User: The target is the type VI secretion system tube protein Hcp from Nitrospinaceae. How does this minibinder sit on it?

Target: MAGDMYMEIDGIKGESTDKDHKGWFEIHSYSFAANQPAAATRSTAGGATVERVYLSDFSVTKSMDIGTPDIASACCTGRALKKITISCWRSDTTSAKPTPIEYIKYVLSDAIITNYSVSGGAGDIPNESISFNYAKITWNYLPQKEGGGGKEGNKESGWDLFKNEAV

Starting binder: GDESFRELFEVFYEVMLEAAKEGISFALRADHENRRFIITARNPNGGAVRLVFDEELVRRIRRKRFTREEAERLFRRLLREVRRARS

Here is the predicted structure of the unmutated complex.
């Protein structure tokens, strides 16, 4: 079941009034991927090839809001953003009383905004797409226990692109 | 960020709201190596127009030598051109 998703951009304020995410952005979606380039590994030269894992830019979508001029400006100036946090929530269905839980959190470190786009359509508020390039990404996933009660413990993963190694 | 760029994009925000009603989209892409950025406007029929903020204009904006009136004229011109553009 879809829940709320929030984004914090260090130094840029959004419009969220959520008690735990005041001044954050409310986002509609996110995406990223990890790839190993196959063409570089097909060399017949016989030498060792140092391959970097390529992670796609991290992309989000949201409605235009008060933060839009700052986001566009940051894109144009190449402004360094120390930290970007994406926090994803759902109801905890294993308790007798549904309560919000954060089931995944992404943190991007040393990021820049590489692309900003906006499109309109039906309705009054345009939709925006923002892409981030980053030096490091980590995420924590909280699996939901089958059969009730509590969290299993966080599972942290990540990649440091400058060191080309797992976190 | 830069206050002058924020003010520029406040003007652009108003143009984007008007253009969205007509299905016109915009993409902003920075070319940091050349210290410029590009705004591409695209109409629903596939026509597109690019507006390039070259290094000289970027410098003018940063130094507050690009007025709100100039920004509005520039973005209004972009809107007129994309309305006419053919694929």
């Amino acid at each position: 079941m879809a829940g709320d998703m929030y984004m914090e951009i260090d130094g840029i304020k959004g419009e969220s009034t959520d008690k735990d995410h005041k001044g954050w952005f409310e986002i509609h979606s996110y995406s990223f991927a990890a790839n190993q380039p196959a063409a570089a590994t097909r060399s017949t030269a016989g030498g060792a090839t140092v391959e970097r894992v390529y992670l796609s830019d991290f992309s989000v979508t949201k409605s235009m809001d008060i933060g839009t001029p700052d986001i566009a400006s940051a894109c144009c100036t190449g402004r360094a953003l120390k930290k970007i946090t994406i926090s994803c929530w759902r109801s905890d269905t294993t308790s007798a009383k549904p309560t919000p839980i954060e089931y995944i959190k992404y943190v991007l470190s040393d990021a820049i905004i590489t692309n900003y786009s906006v499109s309109g359509g039906a309705g009054d508020i345009p939709n925006e797409s923002i892409s981030f390039n980053y030096a490091k990404i980590t995420w924590n996933y909280l699996p939901q226990k089958e059969g009730g009660g509590g969290k299993e413990g966080n599972k942290e993963s990540g990649w440091d692109l400058f060191k080309n190694e797992a976190v | 960020g830069d206050e002058s760029f924020r003010e520029l994009f406040e003007v652009f925000y108003e143009v984007m709201l008007e253009a969205a009603k007509e299905g016109i989209s915009f993409a902003l892409r920075a070319d940091h190596e050349n210290r410029r950025f590009i705004i591409t406007a695209r109409n629903p029929n596939g026509g597109a127009v690019r507006l390039v903020f070259d290094e000289e204009l970027v410098r003018r904006i940063r130094r507050k030598r690009f007025t709100r009136e100039e920004a509005e004229r520039l973005f209004r011109r972009l809107l007129r051109e994309v309305r006419r553009a053919r694929s």

Model: All structures and binding outcomes here are computed predictions, not measurements. The binder's first helix lies against the target's helix around Pro69 to Thr77 and nearby loops. Its first strand pairs with a target strand, with backbone hydrogen bonds from binder Phe26 and Leu28 to target Val118 and Tyr116.

User: What happens on changing binder histidine 32 to tyrosine?

Model: This loop histidine grazes target Cys75 to Gly78. The ranking is essentially unchanged, so the starting design remains the current lead. Tyrosine meets target Gly78 and hydrogen-bonds to the backbone of Cys75 and Ile113, without evident benefit.

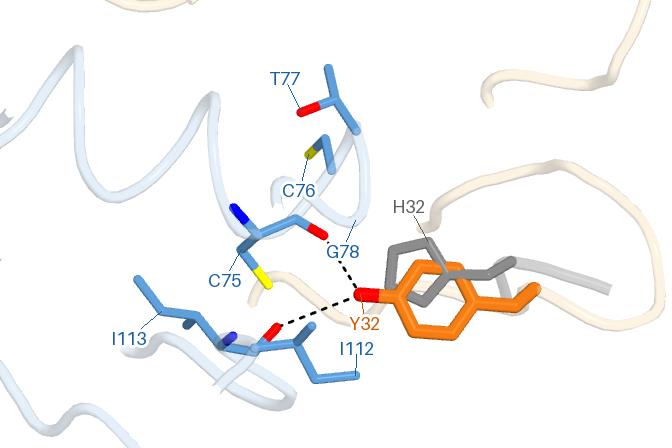
Histidine 32 to tyrosine near target Cys75, Gly78 and Ile113, with the old side chain gray, the new one orange and target residues blue. Throughout, dashed lines are the polar contacts of just the one model drawn; the text goes by what most predictions agree on, which may be fewer bonds.

User: What about arginine 6 to lysine with leucine 28 to glutamine?

Model: Arg6 touches target Pro69 and forms a salt bridge with Asp70; Leu28 nestles against target Ala72, Cys75, Cys76 and Tyr116. The pair ranks far lower, with no reliable placement on the target. Lysine keeps the charge, so a polar glutamine in a hydrophobic patch is the likelier cause, though neither substitution is tested alone.

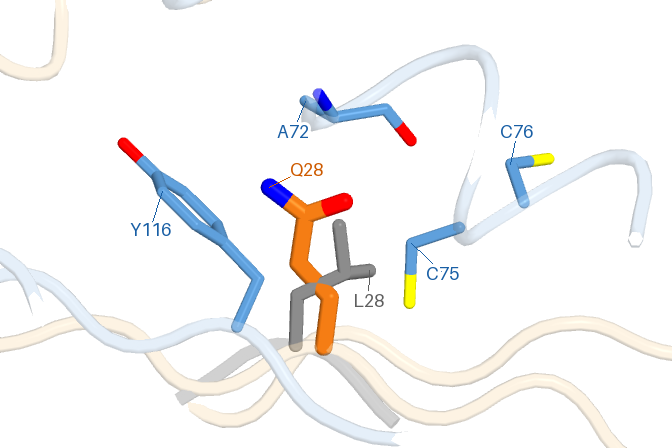
Leucine 28 to glutamine beside target Ala72, Cys75, Cys76 and Tyr116.

User: And phenylalanine 9 to tyrosine with histidine 32 to aspartate?

Model: Phe9 rests on target Pro69, Ala72, Ser73 and Cys76, while His32 makes only glancing contact. Predicted binding is much weaker, and the binder's position becomes uncertain. The added hydroxyl may fit poorly against the target helix, but aspartate could also contribute.

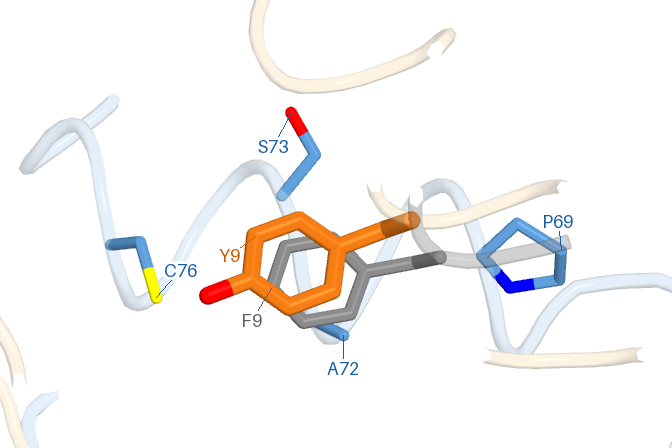
Phenylalanine 9 to tyrosine beside target Pro69, Ala72, Ser73 and Cys76.

User: How does alanine 27 to methionine fare?

Model: Ala27, on the pairing strand, brushes target Tyr116 and Ser117. This step ranks about level with the current lead. Methionine reaches target Asn115 and Ser117, while binder Arg6 loses contact with target Pro69. Those polar neighbors probably offer a greasy chain little.

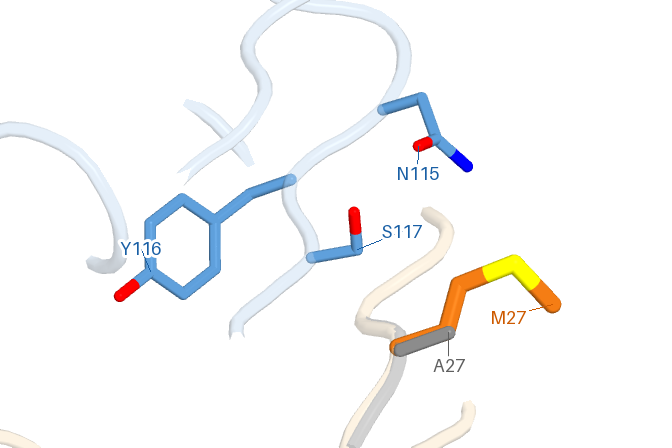
Alanine 27 to methionine beside target Asn115, Tyr116 and Ser117.

User: What does methionine 16 to lysine do?

Model: Met16, in the first helix, lies against target Met64 and Val118. The variant is expected to be a much weaker binder. No dependable complex emerges, plausibly because burying a charge among hydrophobic side chains is costly.

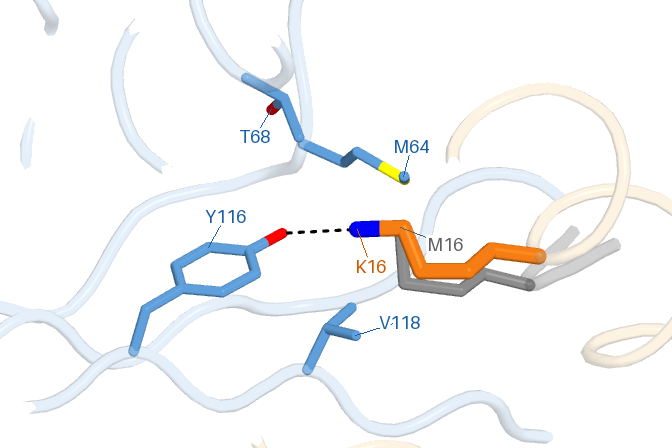
Lysine replacing methionine 16 near target Met64, Thr68, Tyr116 and Val118.

User: And alanine 27 to tryptophan?

Model: The alanine, again, skims target Tyr116 and Ser117. Predicted binding hardly moves. Tryptophan leans on target Ser117, and binder Ala20 gains a backbone hydrogen bond with target Gly121. Position 27 seems to accommodate bulk without rewarding it.

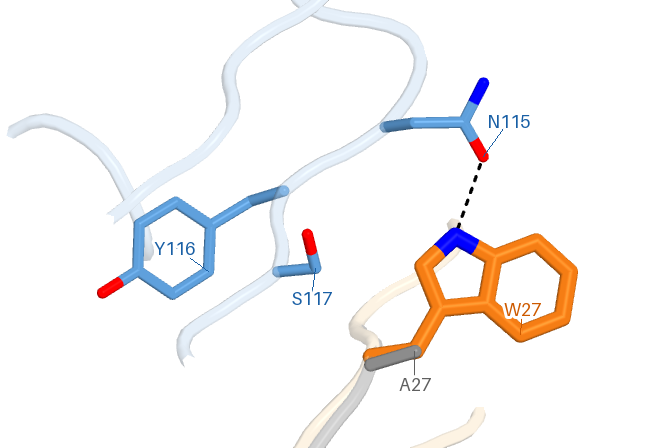
Alanine 27 to tryptophan beside target Asn115, Tyr116 and Ser117.

User: Suppose we change phenylalanine 9 to arginine and phenylalanine 37 to asparagine?

Model: Phe9 covers target Pro69, Ala72, Ser73 and Cys76, and Phe37, on the second strand, also meets that cysteine. Together the substitutions are expected to hurt greatly, leaving no trustworthy binding arrangement. Losing both rings probably strips this patch of its hydrophobic cover, though their shares cannot be separated.

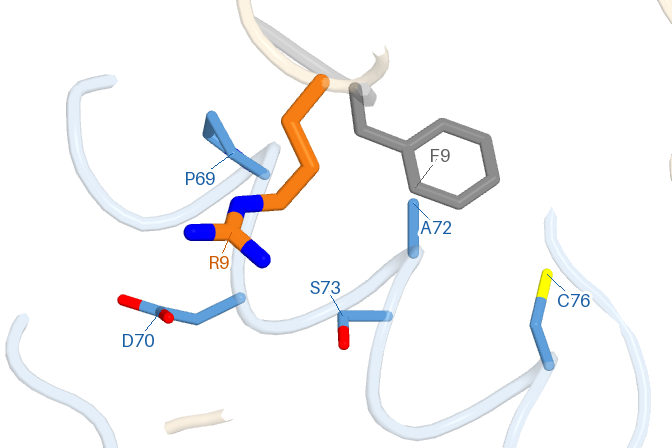
Phenylalanine 9 to arginine, overlaid on the earlier design's pose, near target Pro69, Asp70, Ala72, Ser73 and Cys76.

User: What about serine 25 to histidine?

Model: Ser25, early in the pairing strand, touches target Ser119. The design ranks much as before. Histidine keeps that contact, suggesting there is spare room, while binder Arg6 loses touch with target Pro69.

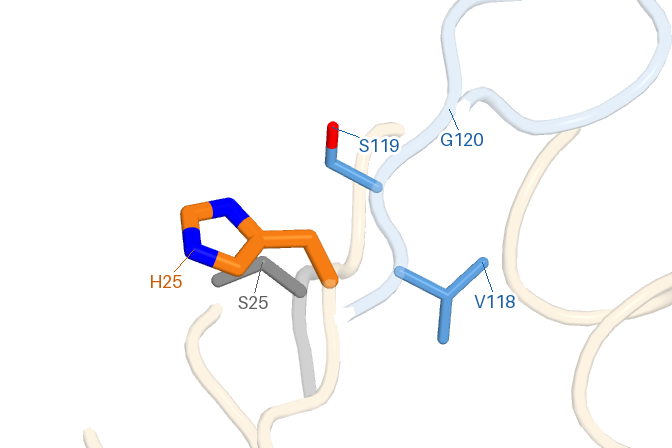
Serine 25 to histidine beside target Val118, Ser119 and Gly120.

User: And alanine 30 to proline?

Model: Ala30, further along that strand, only just reaches target Cys75 and Cys76. Predicted binding is much stronger, and this design becomes the current lead. Proline settles against target Cys75 and Thr114. Its ring likely fills a gap between the target's helix and strand, and may also stiffen the binder's backbone.

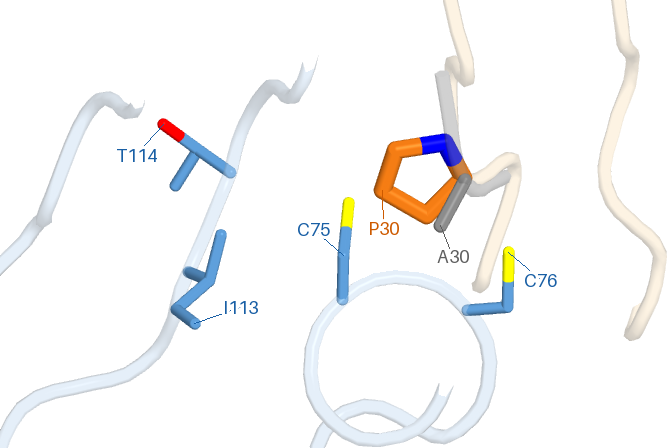
Alanine 30 to proline near target Cys75, Cys76, Ile113 and Thr114.

User: With Pro30 carried forward, what about phenylalanine 9 to proline?

Model: Phe9 is the ring lying across target Pro69, Ala72, Ser73 and Cys76. This substitution alone ranks far lower, and the binder cannot be placed with confidence. Proline removes a broad contact surface and lacks the backbone amide hydrogen a helix needs, so both packing and fold may suffer.

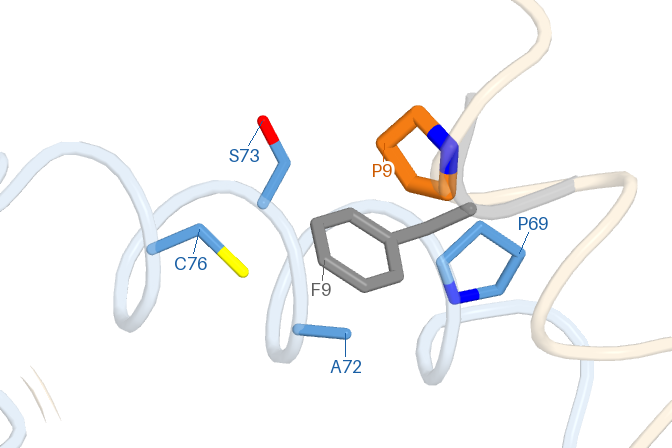
Phenylalanine 9 to proline beside target Pro69, Ala72, Ser73 and Cys76.

User: How about lysine 21 to arginine?

Model: Lys21, late in the first helix, grazes target Gly121. The ranking holds steady. Arginine skims target Gly123 instead, so this position appears peripheral with either positive side chain.

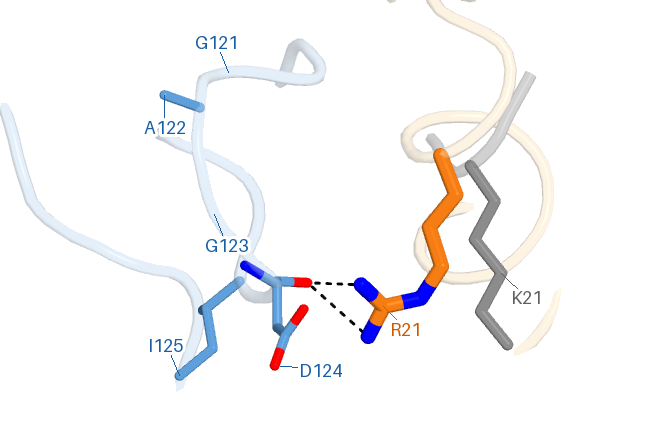
Lysine 21 to arginine near target Gly121 to Ile125.

User: What comes of phenylalanine 9 to tyrosine with arginine 29 to lysine?

Model: Phe9 sits on the target helix from Pro69 to Cys76, and Arg29 hydrogen-bonds to target Asn115. A much weaker binder is expected, with no well-defined docking. Tyr9 now features in two sharp drops, which points toward its hydroxyl, but it is never tested alone, and lysine might lose the bond to Asn115.

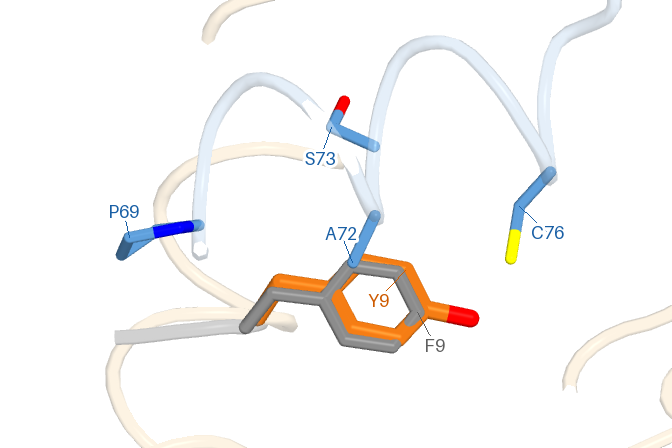
Phenylalanine 9 to tyrosine against target Pro69, Ala72, Ser73 and Cys76.

User: And phenylalanine 5 to tyrosine?

Model: Phe5, near the start of the first helix, touches target Ser73 and Thr77. Predicted binding is weaker. Tyrosine keeps both contacts and adds target Cys76, so the contacts do not explain the decline. Perhaps its hydroxyl is shielded from water without finding a partner.

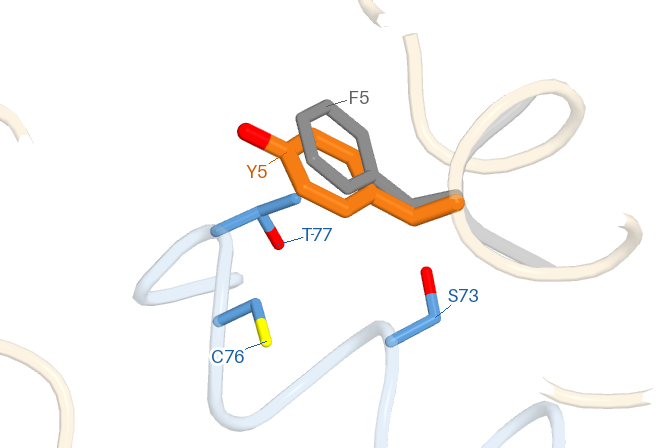
Phenylalanine 5 to tyrosine beside target Ser73, Cys76 and Thr77.

User: What does serine 25 to aspartate do?

Model: The serine lies against target Ser119. This step ranks alongside the current lead. Aspartate keeps that contact and hydrogen-bonds to the backbone of target Gly120, a gain perhaps offset by displacing water from the charge.

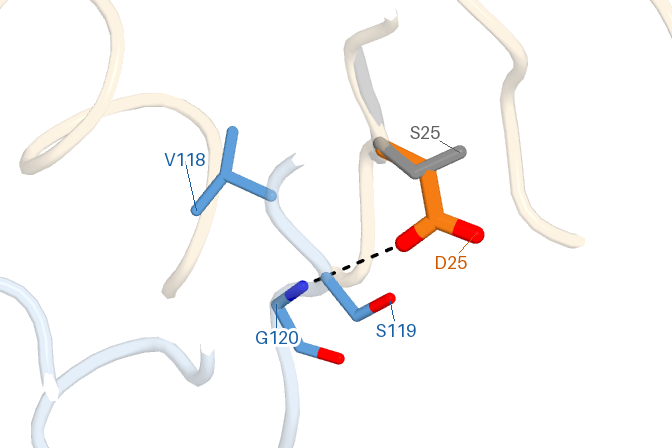
Serine 25 to aspartate beside target Val118, Ser119 and Gly120.

User: And leucine 17 to glutamine?

Model: In the current lead, Leu17 of the first helix touches target Met64 and Pro126. Predicted binding stays about the same, so leucine is retained. Glutamine keeps only the Met64 contact, while binder Tyr13 gains one with target Asp65. Position 17 may be exposed enough to accept a polar group.

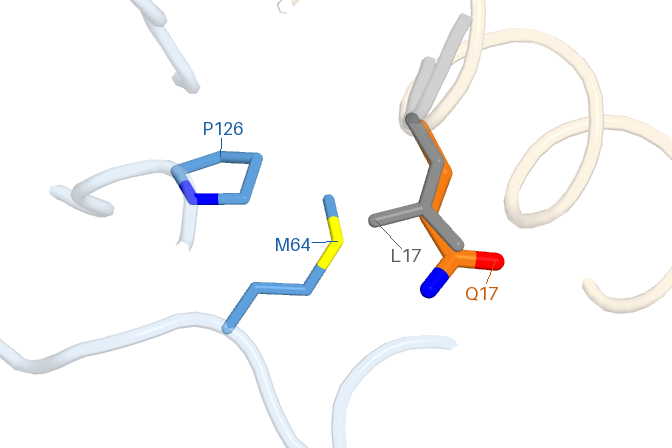
Leucine 17 to glutamine beside target Met64 and Pro126.

User: What about alanine 20 to threonine with alanine 27 to asparagine?

Model: Ala20, in the first helix, touches target Pro126, and Ala27 brushes target Tyr116 and Ser117. The pair ranks higher and becomes the current lead. Threonine keeps the Pro126 contact and adds target Ser119. Asparagine hydrogen-bonds to target Asn115 and Ser117 and to the Tyr116 backbone. Its amide may suit this polar surface better than methionine or tryptophan does, but the gain cannot be assigned to either substitution alone.

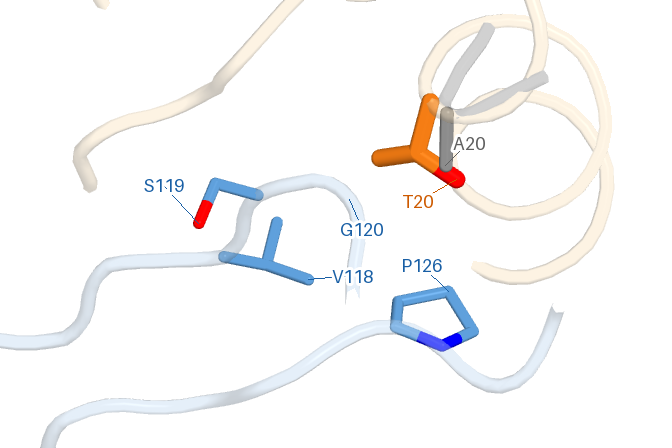
Alanine 20 to threonine near target Val118, Ser119, Gly120 and Pro126.

User: Which design is best overall?

Model: The one carrying Thr20, Asn27 and Pro30. It ranks far higher than the start, and its interface is confidently predicted.

Final binder: GDESFRELFEVFYEVMLEATKEGISFNLRPDHENRRFIITARNPNGGAVRLVFDEELVRRIRRKRFTREEAERLFRRLLREVRRARS

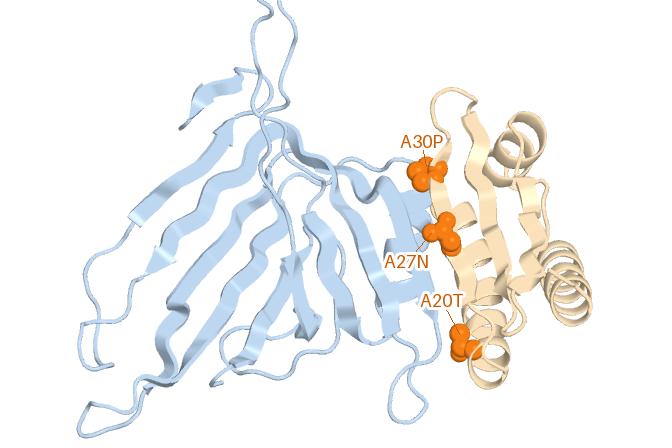
The whole final complex, with the target pale blue, the binder pale orange and side chains that differ from the start as orange spheres.

User: So what does this target want from a binder?

Model: The predictions favor hydrophobic cover for the target's helix: binder Phe9, Leu28 and Phe37 around target Cys76, and binder Phe5 at target Thr77. Binder Met16 covers target Met64 and Val118, flanked by binder Tyr13, while binder Arg6 pairs its charge with target Asp70.

Along the target's strand, they favor backbone pairing through binder Phe26 and Leu28, with Pro30, the clearest single gain, against target Cys75 and Thr114. Binder Asn27 and Arg29 supply hydrogen bonds to that strand's polar face, and the small Thr20, favored jointly with Asn27, meets target Ser119 and Pro126.

They argue against lysine at binder position 16, proline at 9 and tyrosine at 5. Polar replacements at 9, 28 and 37 also look risky, though the evidence comes from paired substitutions. Positions 17, 21, 25 and 32 tolerate the single changes tried, but extra bulk or hydrogen bonds there bring no predicted gain.